A binder that approaches the edge of a β-sheet has two kinds of chemistry to satisfy. The exposed backbone offers hydrogen bonds in a fixed geometry, while the surrounding side chains present a patchwork of nonpolar and charged surfaces. The site here, on 3-deoxy-D-manno-octulosonate 8-phosphate phosphatase KdsC from Veillonellaceae, poses that problem with an accessible strand flanked by helices.

The target sequence: MRGSRSIKAFFFDVDGTLTSGTLILGTEGEAYKIFHAQDGMALGLAHRMGYITGFITGRTSDIVRVRAEELKVDVLLMGVKNKVQAVAAALEKYRLCWEEVAFMGDDLNDLPLFDKVGIAGSPSNGAPENLKKAEFVSRRAGGSGAAREFIEEILKEQGRWDEAVASFYSEMQEAPARQ

The starting design, a 71-residue minibinder: RPLSESFREAAREAERRIDEIARKGERAAVSIGYKLDNGAEVIVFMRGDPDALRDQLADTTRFARALQAIQ

Predicted complex (target, then binder):
């Protein structure tokens, strides 16, 4: 991947990227979302290594809020209509330029961000337009480890993946057992 | 453009939390969640020592203004 060495931030769409895109609705709105544990590990490692992490979605969801808090993402943007403008504001907050951003999204509303970011990624089951335009196409589907593969490959190209894993192992040795 | 009332309330709570952390001399995490006038929801998670948290709160306030202006 060109430009992976400059990446300092990871942003993700949620439905269809961190999930399969299946919406499980009840009579009072969304009932469940299914996330992949390996995506969570990779997001946690990125956060620990000092990357900025964020979720940006057109939907509001208390379930997404729970997941973002659990993974200690830096910013959660929900109910956003103009994703490019919202991310641009976040980049100013974190002193980042567009070339330093890796973004994964699976559908047409993510394409304006693909035009701006340093690395655009798609899950294997993204929309054809996203697959054609992405610099990175995961071998894994949304909600099935696509985000994990995206983060892992970028950190490997930066030579930082082994350090991230070692940092996780060191924390487990230092922290008291909580479970 | 004026900051939303939701943000002002969240920012005051974050300031109180940072002051308490400062009295303890600890590193900690503080989140700030709020709504924009158009209904979008924003949560920013901040962490570090009290000086880092205060700097991040200032950055978060500028971010809230920028997001509010996009509406």
């Amino acid at each position: 991947m060109r430009g992976s060495r400059s990446i300092k931030a990871f942003f993700f769409d949620v439905d269809g990227t961190l999930t399969s895109g299946t919406l499980i609705l009840g009579t009072e709105g969304e009932a469940y979302k299914i996330f992949h544990a390996q995506d969570g590990m990779a997001l946690g490692l990125a956060h620990r290594m000092g990357y900025i992490t964020g979720f940006i979605t057109g939907r509001t969801s208390d379930i997404v809020r729970v997941r973002a808090e659990e993974l200690k993402v830096d910013v959660l943007l929900m109910g956003v209509k103009n994703k490019v403008q919202a991310v641009a504001a976040a980049l100013e907050k974190y002193r980042l330029c567009w070339e330093e951003v890796a973004f994964m999204g699976d559908d047409l509303n993510d394409l304006p961000l693909f035009d701006k970011v340093g690395i655009a990624g798609s899950p294997s089951n993204g929309a054809p337009e996203n697959l054609k335009k992405a610099e990175f196409v995961s071998r894994r589907a949304g909600g099935s480890g696509a985000a994990r593969e995206f983060i892992e490959e970028i950190l490997k190209e930066q030579g930082r993946w082994d350090e991230a894993v070692a940092s996780f192992y060191s924390e487990m040795q230092e922290a008291p057992a909580r479970q | 453009r004026p900051l939303s009332e939701s943000f002002r309330e969240a920012a005051r709570e974050a300031e109180r939390r940072i002051d308490e952390i400062a009295r303890k001399g600890e590193r900690a995490a503080v989140s700030i969640g709020y709504k924009l006038d158009n209904g979008a929801e924003v949560i920013v998670f901040m962490r570090g020592d009290p000086d880092a948290l205060r700097d991040q709160l200032a950055d978060t306030t500028r971010f809230a203004r920028a997001l509010q202006a996009i509406q």

All the structures and binding outcomes described here come from computation, and none has been measured.

In the starting model, the binder's second strand pairs with the target's: binder Glu41, Ile43 and Phe45 make backbone hydrogen bonds to target Met78, Leu76 and Asp74, respectively. The binder's second helix lies against the target helix that carries Gln85 through Lys93. Each trial makes an edit to the baseline, the best design so far, which at first is the starting design.

The first trial is F63Y. Phe63, on the binder's second helix, rests against target Val75, Ala89, Ala90 and Lys93. Predicted binding is reduced. Tyrosine keeps the helix contacts but loses Val75, and binder Leu67 parts from target Ala89. The added hydroxyl is probably awkward to accommodate in this largely nonpolar spot.

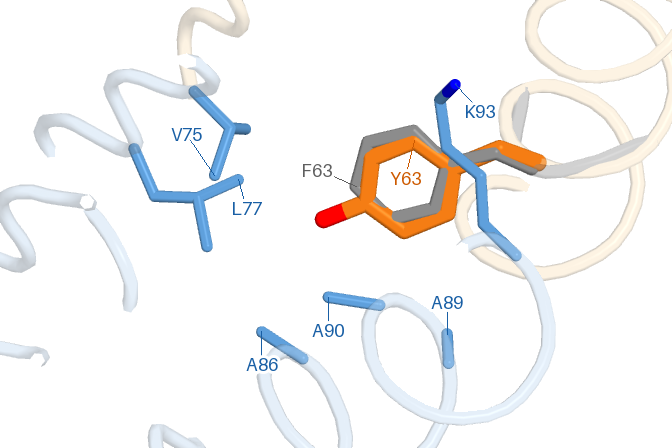
F63Y, with the old side chain in gray, the new one in orange, and target residues including Val75, Ala89, Ala90 and Lys93 in blue. Only one of the repeated predictions is pictured each time, with dashes for its possible hydrogen bonds; a bond that most other predictions lack is treated as absent in the text.

A turn along the same helix, A66Y enlarges an alanine that only grazes target Ala89. The edit is predicted to be neutral and is not kept. Tyr66 makes fuller contact with Ala89, but covering more of that small residue apparently adds little.

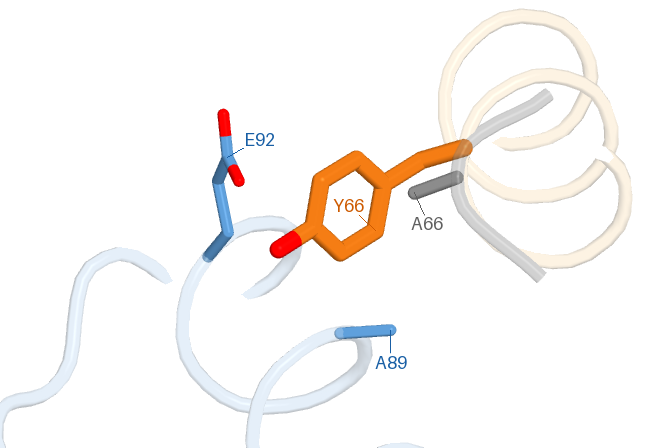
A66Y beside target Ala89 and Glu92.

I43K changes the middle of the binder's pairing strand, where the Ile43 side chain touches target Arg65 and Leu76. The variant is expected to be a much weaker binder, and the calculation cannot place it reliably on the target. Losing nonpolar packing while bringing a positive charge near Arg65 is a plausible cause.

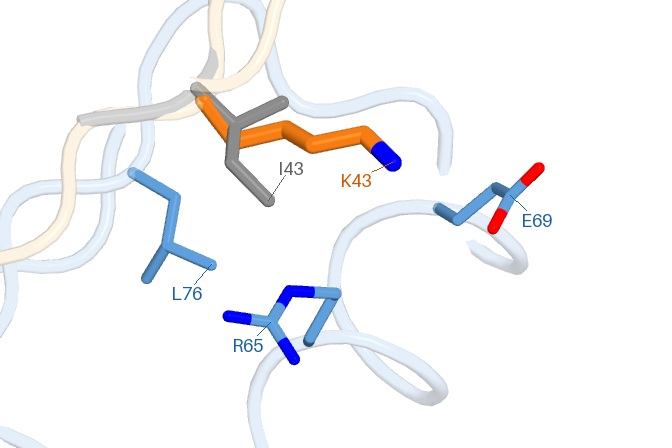
I43K overlaid on the baseline's pose, with target Arg65, Glu69 and Leu76.

F63R puts arginine in place of the ring that lies among target Val75, Ala89, Ala90 and Lys93. It is strongly disfavored by the calculation. The binder adopts a different pose, with Arg63 against target Tyr32, which suggests that the original patch is a poor home for a charged group.

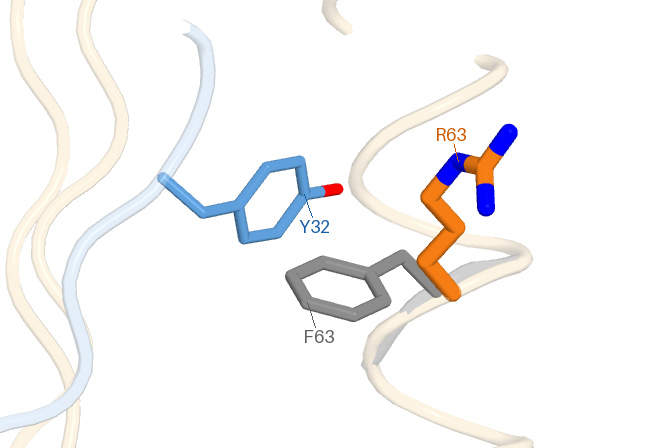
F63R and target Tyr32, with the baseline binder overlaid on the variant's pose.

F63T trades the same ring, which bridges target Val75 and the neighboring helix, for a small polar side chain. Predicted binding is greatly reduced. No dependable pose emerges, though threonine is presumably too short and too polar to stand in for phenylalanine.

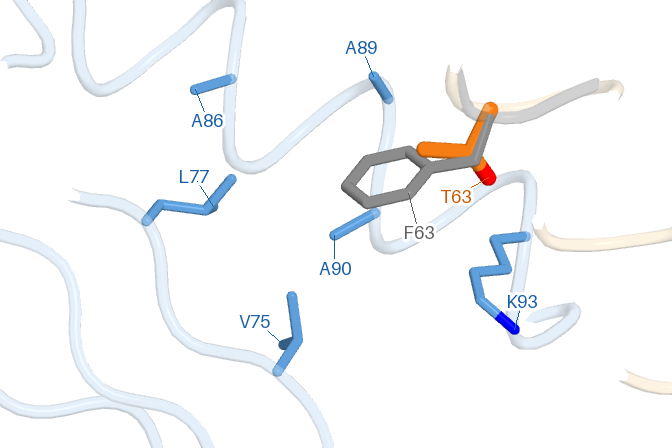
F63T placed on the baseline's pose, near target Val75, Leu77, Ala89, Ala90 and Lys93.

Back on the strand, I43L replaces the isoleucine touching target Arg65 and Leu76 with its isomer. Predicted binding is greatly improved, and this variant becomes the baseline. Leu43 keeps the packing and backbone bond to Leu76 and now touches target Glu69 instead of Arg65. Elsewhere, binder Phe45 gains target His47, binder Leu67 switches from target Ala89 to Leu77, and binder Glu41 comes near the like charge of target Asp62. Moving the branch one carbon away from the backbone may let the whole interface settle more comfortably.

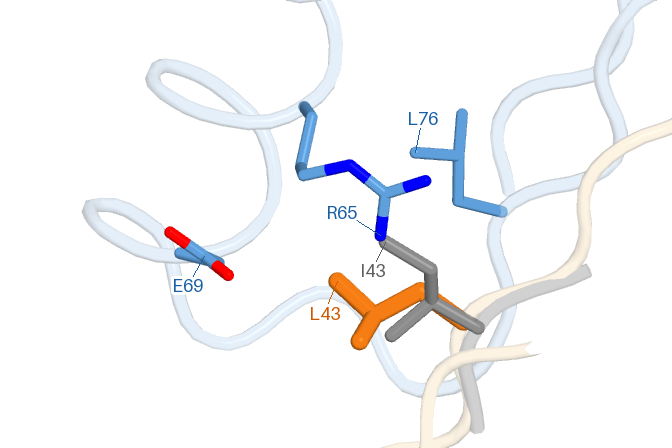
I43L among target Arg65, Glu69 and Leu76.

E41Y alters a binder glutamate that forms a salt bridge with target Arg65 and lies against Thr60 and Met78. The edit is expected to reduce affinity. The binder docks differently, with Tyr41 pairing with the backbone of target Phe35, touching Arg67 and hydrogen-bonding to Glu70. The salt bridge may be part of what holds the strand in its original place.

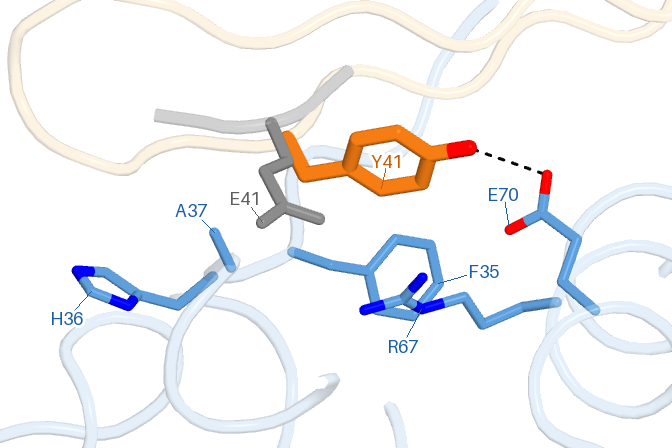
E41Y near target Phe35, Arg67 and Glu70, with the baseline binder superimposed on the variant's pose.

Next door, V42Y puts an aromatic ring where the binder's valine meets target Leu77. This is predicted to be strongly deleterious. Tyr42 still touches Leu77 and also reaches target Val80, but binder Leu67 loses Leu77 and binder Phe45 loses target His47. The larger side chain seems to gain its contact at the expense of packing elsewhere.

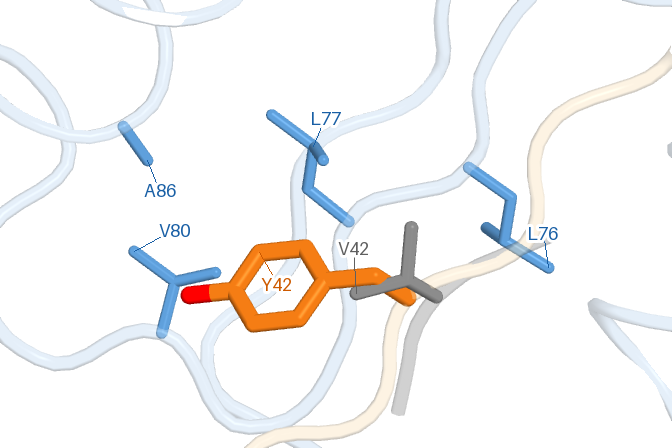
V42Y with target Leu76, Leu77, Val80 and Ala86.

E41V exchanges the glutamate paired with target Arg65 for valine, a residue generally at home in strands. The calculation strongly disfavors it. The pose changes, leaving Val41 bonded to the backbone of target Phe35 and touching Ala37. Both uncharged replacements relocate the binder, which supports a positioning role for the carboxylate.

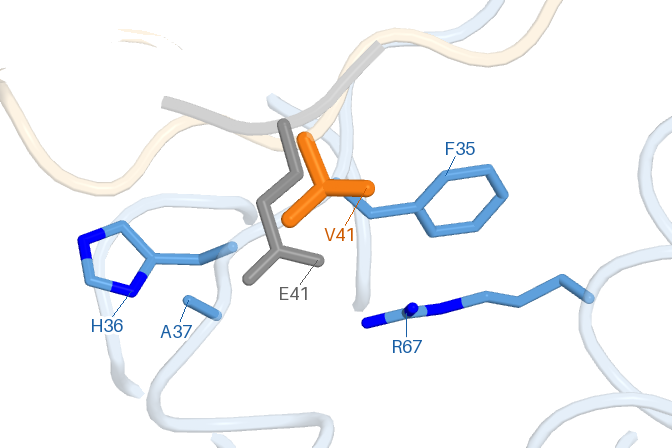
E41V near target Phe35 and Ala37, with the baseline binder overlaid on the variant's pose.

At the binder's C-terminus, Q71M replaces a glutamine that lightly brushes target Val80 and Lys81. Predicted binding is essentially unchanged, so Gln71 stays. Methionine settles against target Val80 and Ala86, but a chain end may be too mobile for such contacts to matter.

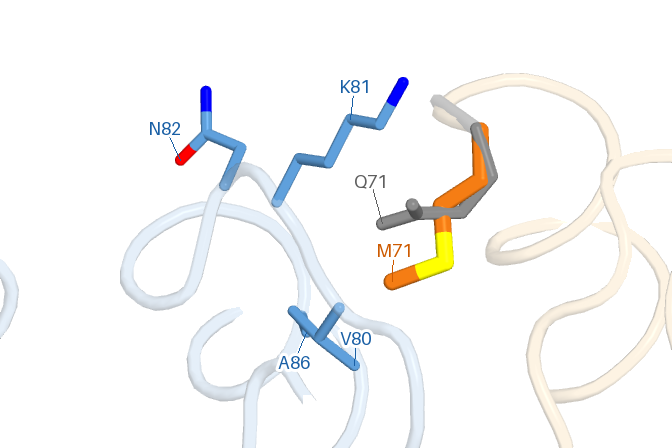
Q71M beside target Val80, Lys81, Asn82 and Ala86.

R62K swaps one positive residue for another on the binder's helix, where Arg62 sits near the like charge of target Arg95. The swap is predicted to be neutral and is set aside. Lys62 has no lasting contact with the target, and binder Val44 loses touch with target Lys93. These changes may each be minor, or they may cancel.

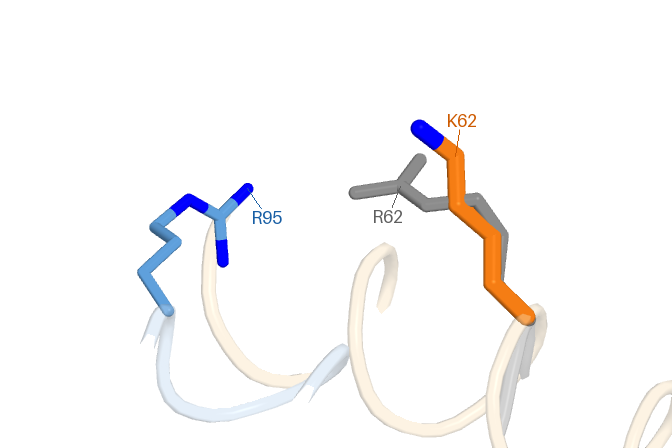
R62K next to target Arg95.

L43Q introduces an amide where the binder's leucine touches target Glu69 and Leu76. A much weaker binder is expected. Gln43 retains the packing and backbone bond to Leu76 but loses Glu69, the pose shifts, and a salt bridge between binder Asp59 and target Arg95 breaks. Together with the lysine variant, this suggests that the position needs a nonpolar side chain despite its charged neighbors.

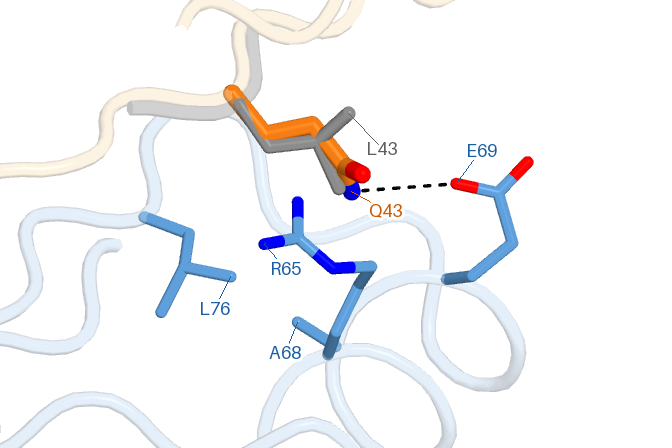
L43Q among target Arg65, Ala68, Glu69 and Leu76.

F63I substitutes an aliphatic side chain for Phe63, which in this baseline contacts target Leu77 as well as Val75, Ala89, Ala90 and Lys93. The edit is expected to reduce affinity sharply. The binder takes another pose, in which Ile63 touches target Tyr32 and makes a backbone hydrogen bond to it. Hydrophobicity alone appears insufficient without the ring's reach and flat shape.

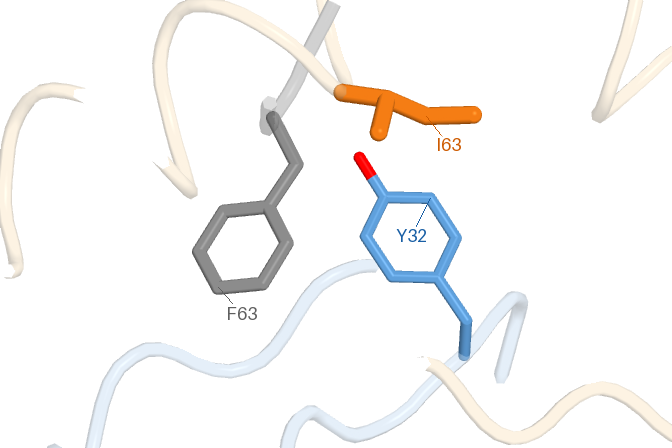
F63I and target Tyr32, with the baseline binder superimposed on the variant's pose.

With F63D, a carboxylate replaces the ring that lies against target Lys93 and its nonpolar neighbors. Predicted binding is greatly reduced. Asp63 ends up against target Ile34 in a different pose. Any attraction to Lys93 probably cannot repay the lost packing and the cost of burying a charge.

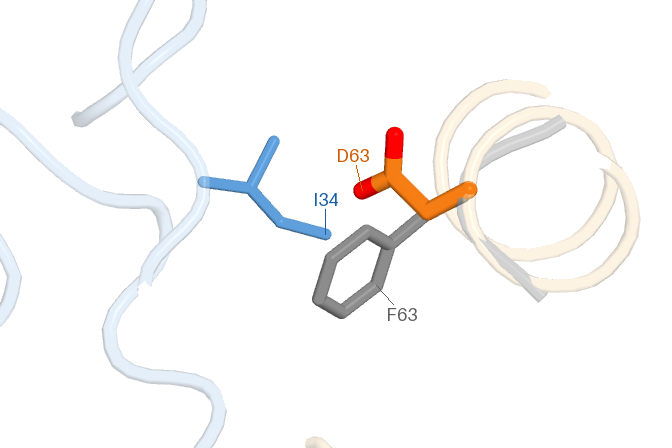
F63D and target Ile34, with the baseline binder overlaid on the variant's pose.

F63H offers a different aromatic ring to the same patch around target Val75, Leu77 and Ala90. It is predicted to be highly deleterious, and the binder's position becomes uncertain. Histidine is flat, but likely too small and polar to fill the role of phenylalanine.

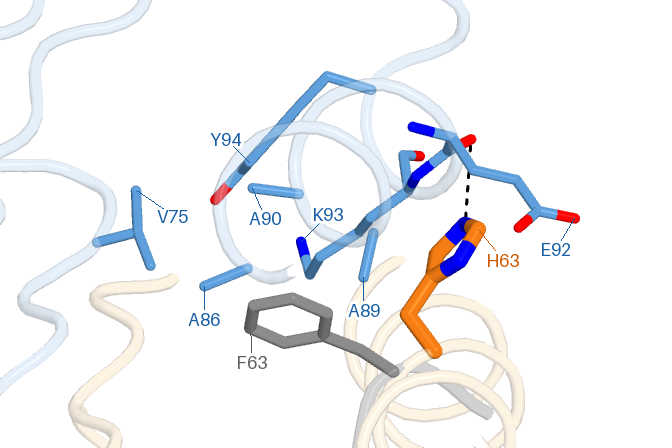
F63H with target residues including Val75, Ala89, Ala90 and Lys93.

F45R changes a binder strand residue that now touches target His47, Lys72 and Asp74. The edit is favored by the calculation and joins I43L in the baseline. Arg45 keeps the backbone bond to Asp74 and lies against both Asp74 and Lys72, giving up His47. Arginine may suit these polar surroundings better than a phenyl ring does. However, it sits near the like charge of Lys72 and no salt bridge appears, so the contacts do not fully explain the gain.

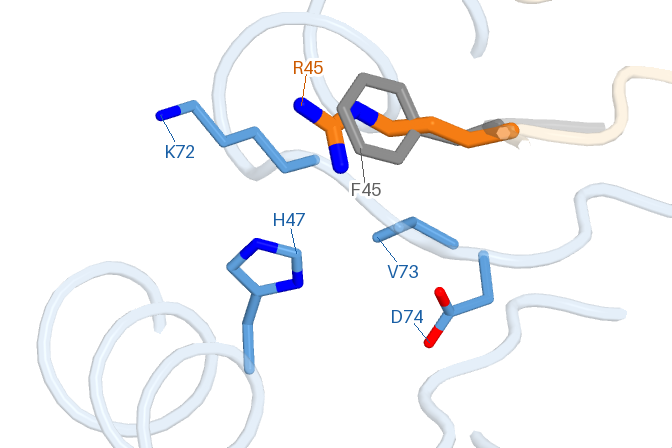
F45R among target His47, Lys72, Val73 and Asp74.

On the binder's first strand, G33S adds a small side chain to a glycine that has no persistent contact with the target. Predicted binding is about the same, and the glycine stays. Ser33 only skims target Arg65, probably too lightly to contribute.

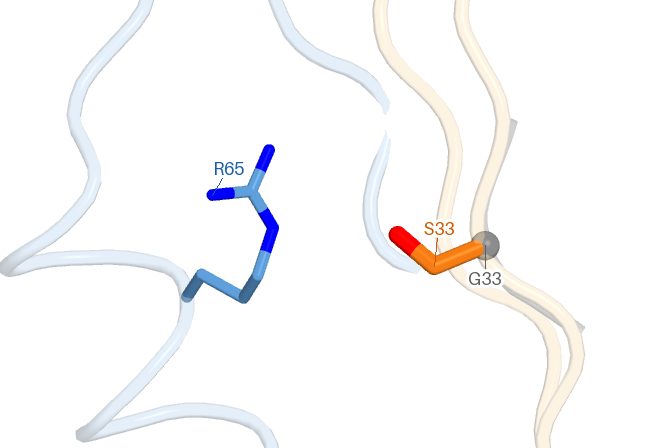
G33S near target Arg65.

D59W puts tryptophan on the binder's second helix, in place of the aspartate that forms a salt bridge with target Arg95. The variant is expected to be a weaker binder. Trp59 lies against target Ala90 and Lys93, and binder Gln56 gains a hydrogen bond to that lysine. Meanwhile the salt bridge is gone, and Lys93 loses both its hydrogen bond to binder Thr60 and its contact with binder Phe63. The bulky ring seems to displace interactions worth more than those it adds.

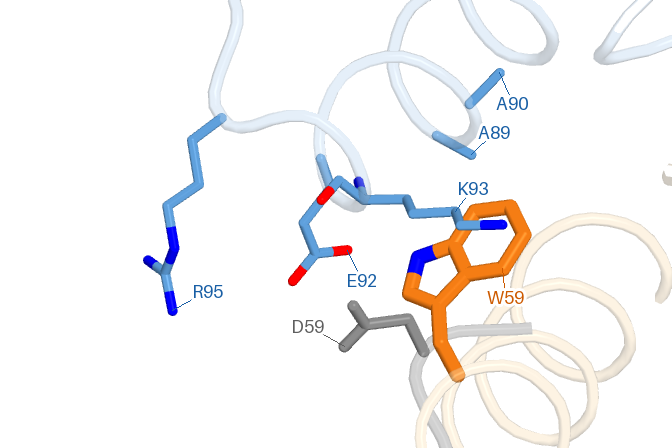
D59W with target Ala89, Ala90, Glu92, Lys93 and Arg95.

The best design overall carries I43L and F45R. Its interface is modelled with confidence, and it is expected to be a much stronger binder than the starting design.

Its sequence: RPLSESFREAAREAERRIDEIARKGERAAVSIGYKLDNGAEVLVRMRGDPDALRDQLADTTRFARALQAIQ

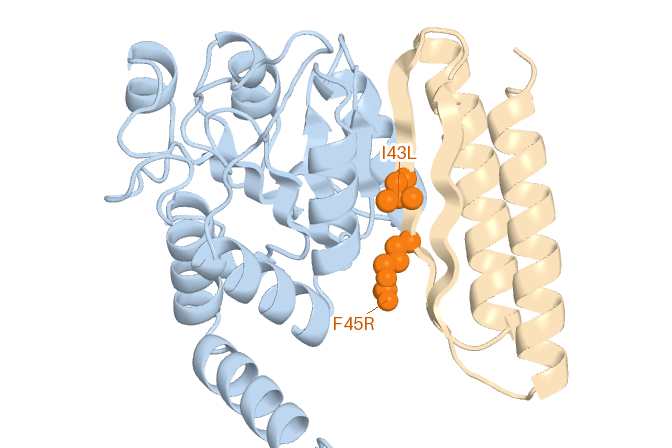
The whole final complex, with the target in pale blue, the binder in pale orange, and the binder's Leu43 and Arg45 side chains as orange spheres.

For this target, the predictions favor a binder strand whose positions 41, 43 and 45 pair with the backbone of target Met78, Leu76 and Asp74. Among the side chains tried, they prefer glutamate at 41 to meet target Arg65, a compact valine at 42 against target Leu77, leucine at 43 over target Leu76, and arginine at 45 beside target Asp74. On the binder's helix, they favor phenylalanine at 63, where a large, flat, nonpolar ring spans the target's strand and helix, with binder Asp59 and Thr60 left to engage target Arg95 and Lys93.

The same predictions argue against removing the charge at binder position 41, placing polar or charged side chains at 43, adding bulky rings at 42 or 59, and every tested substitute for Phe63. The edits at binder positions 33, 62, 66 and 71 make little computed difference, so extra contact around the rim appears to matter less than a good fit at the center.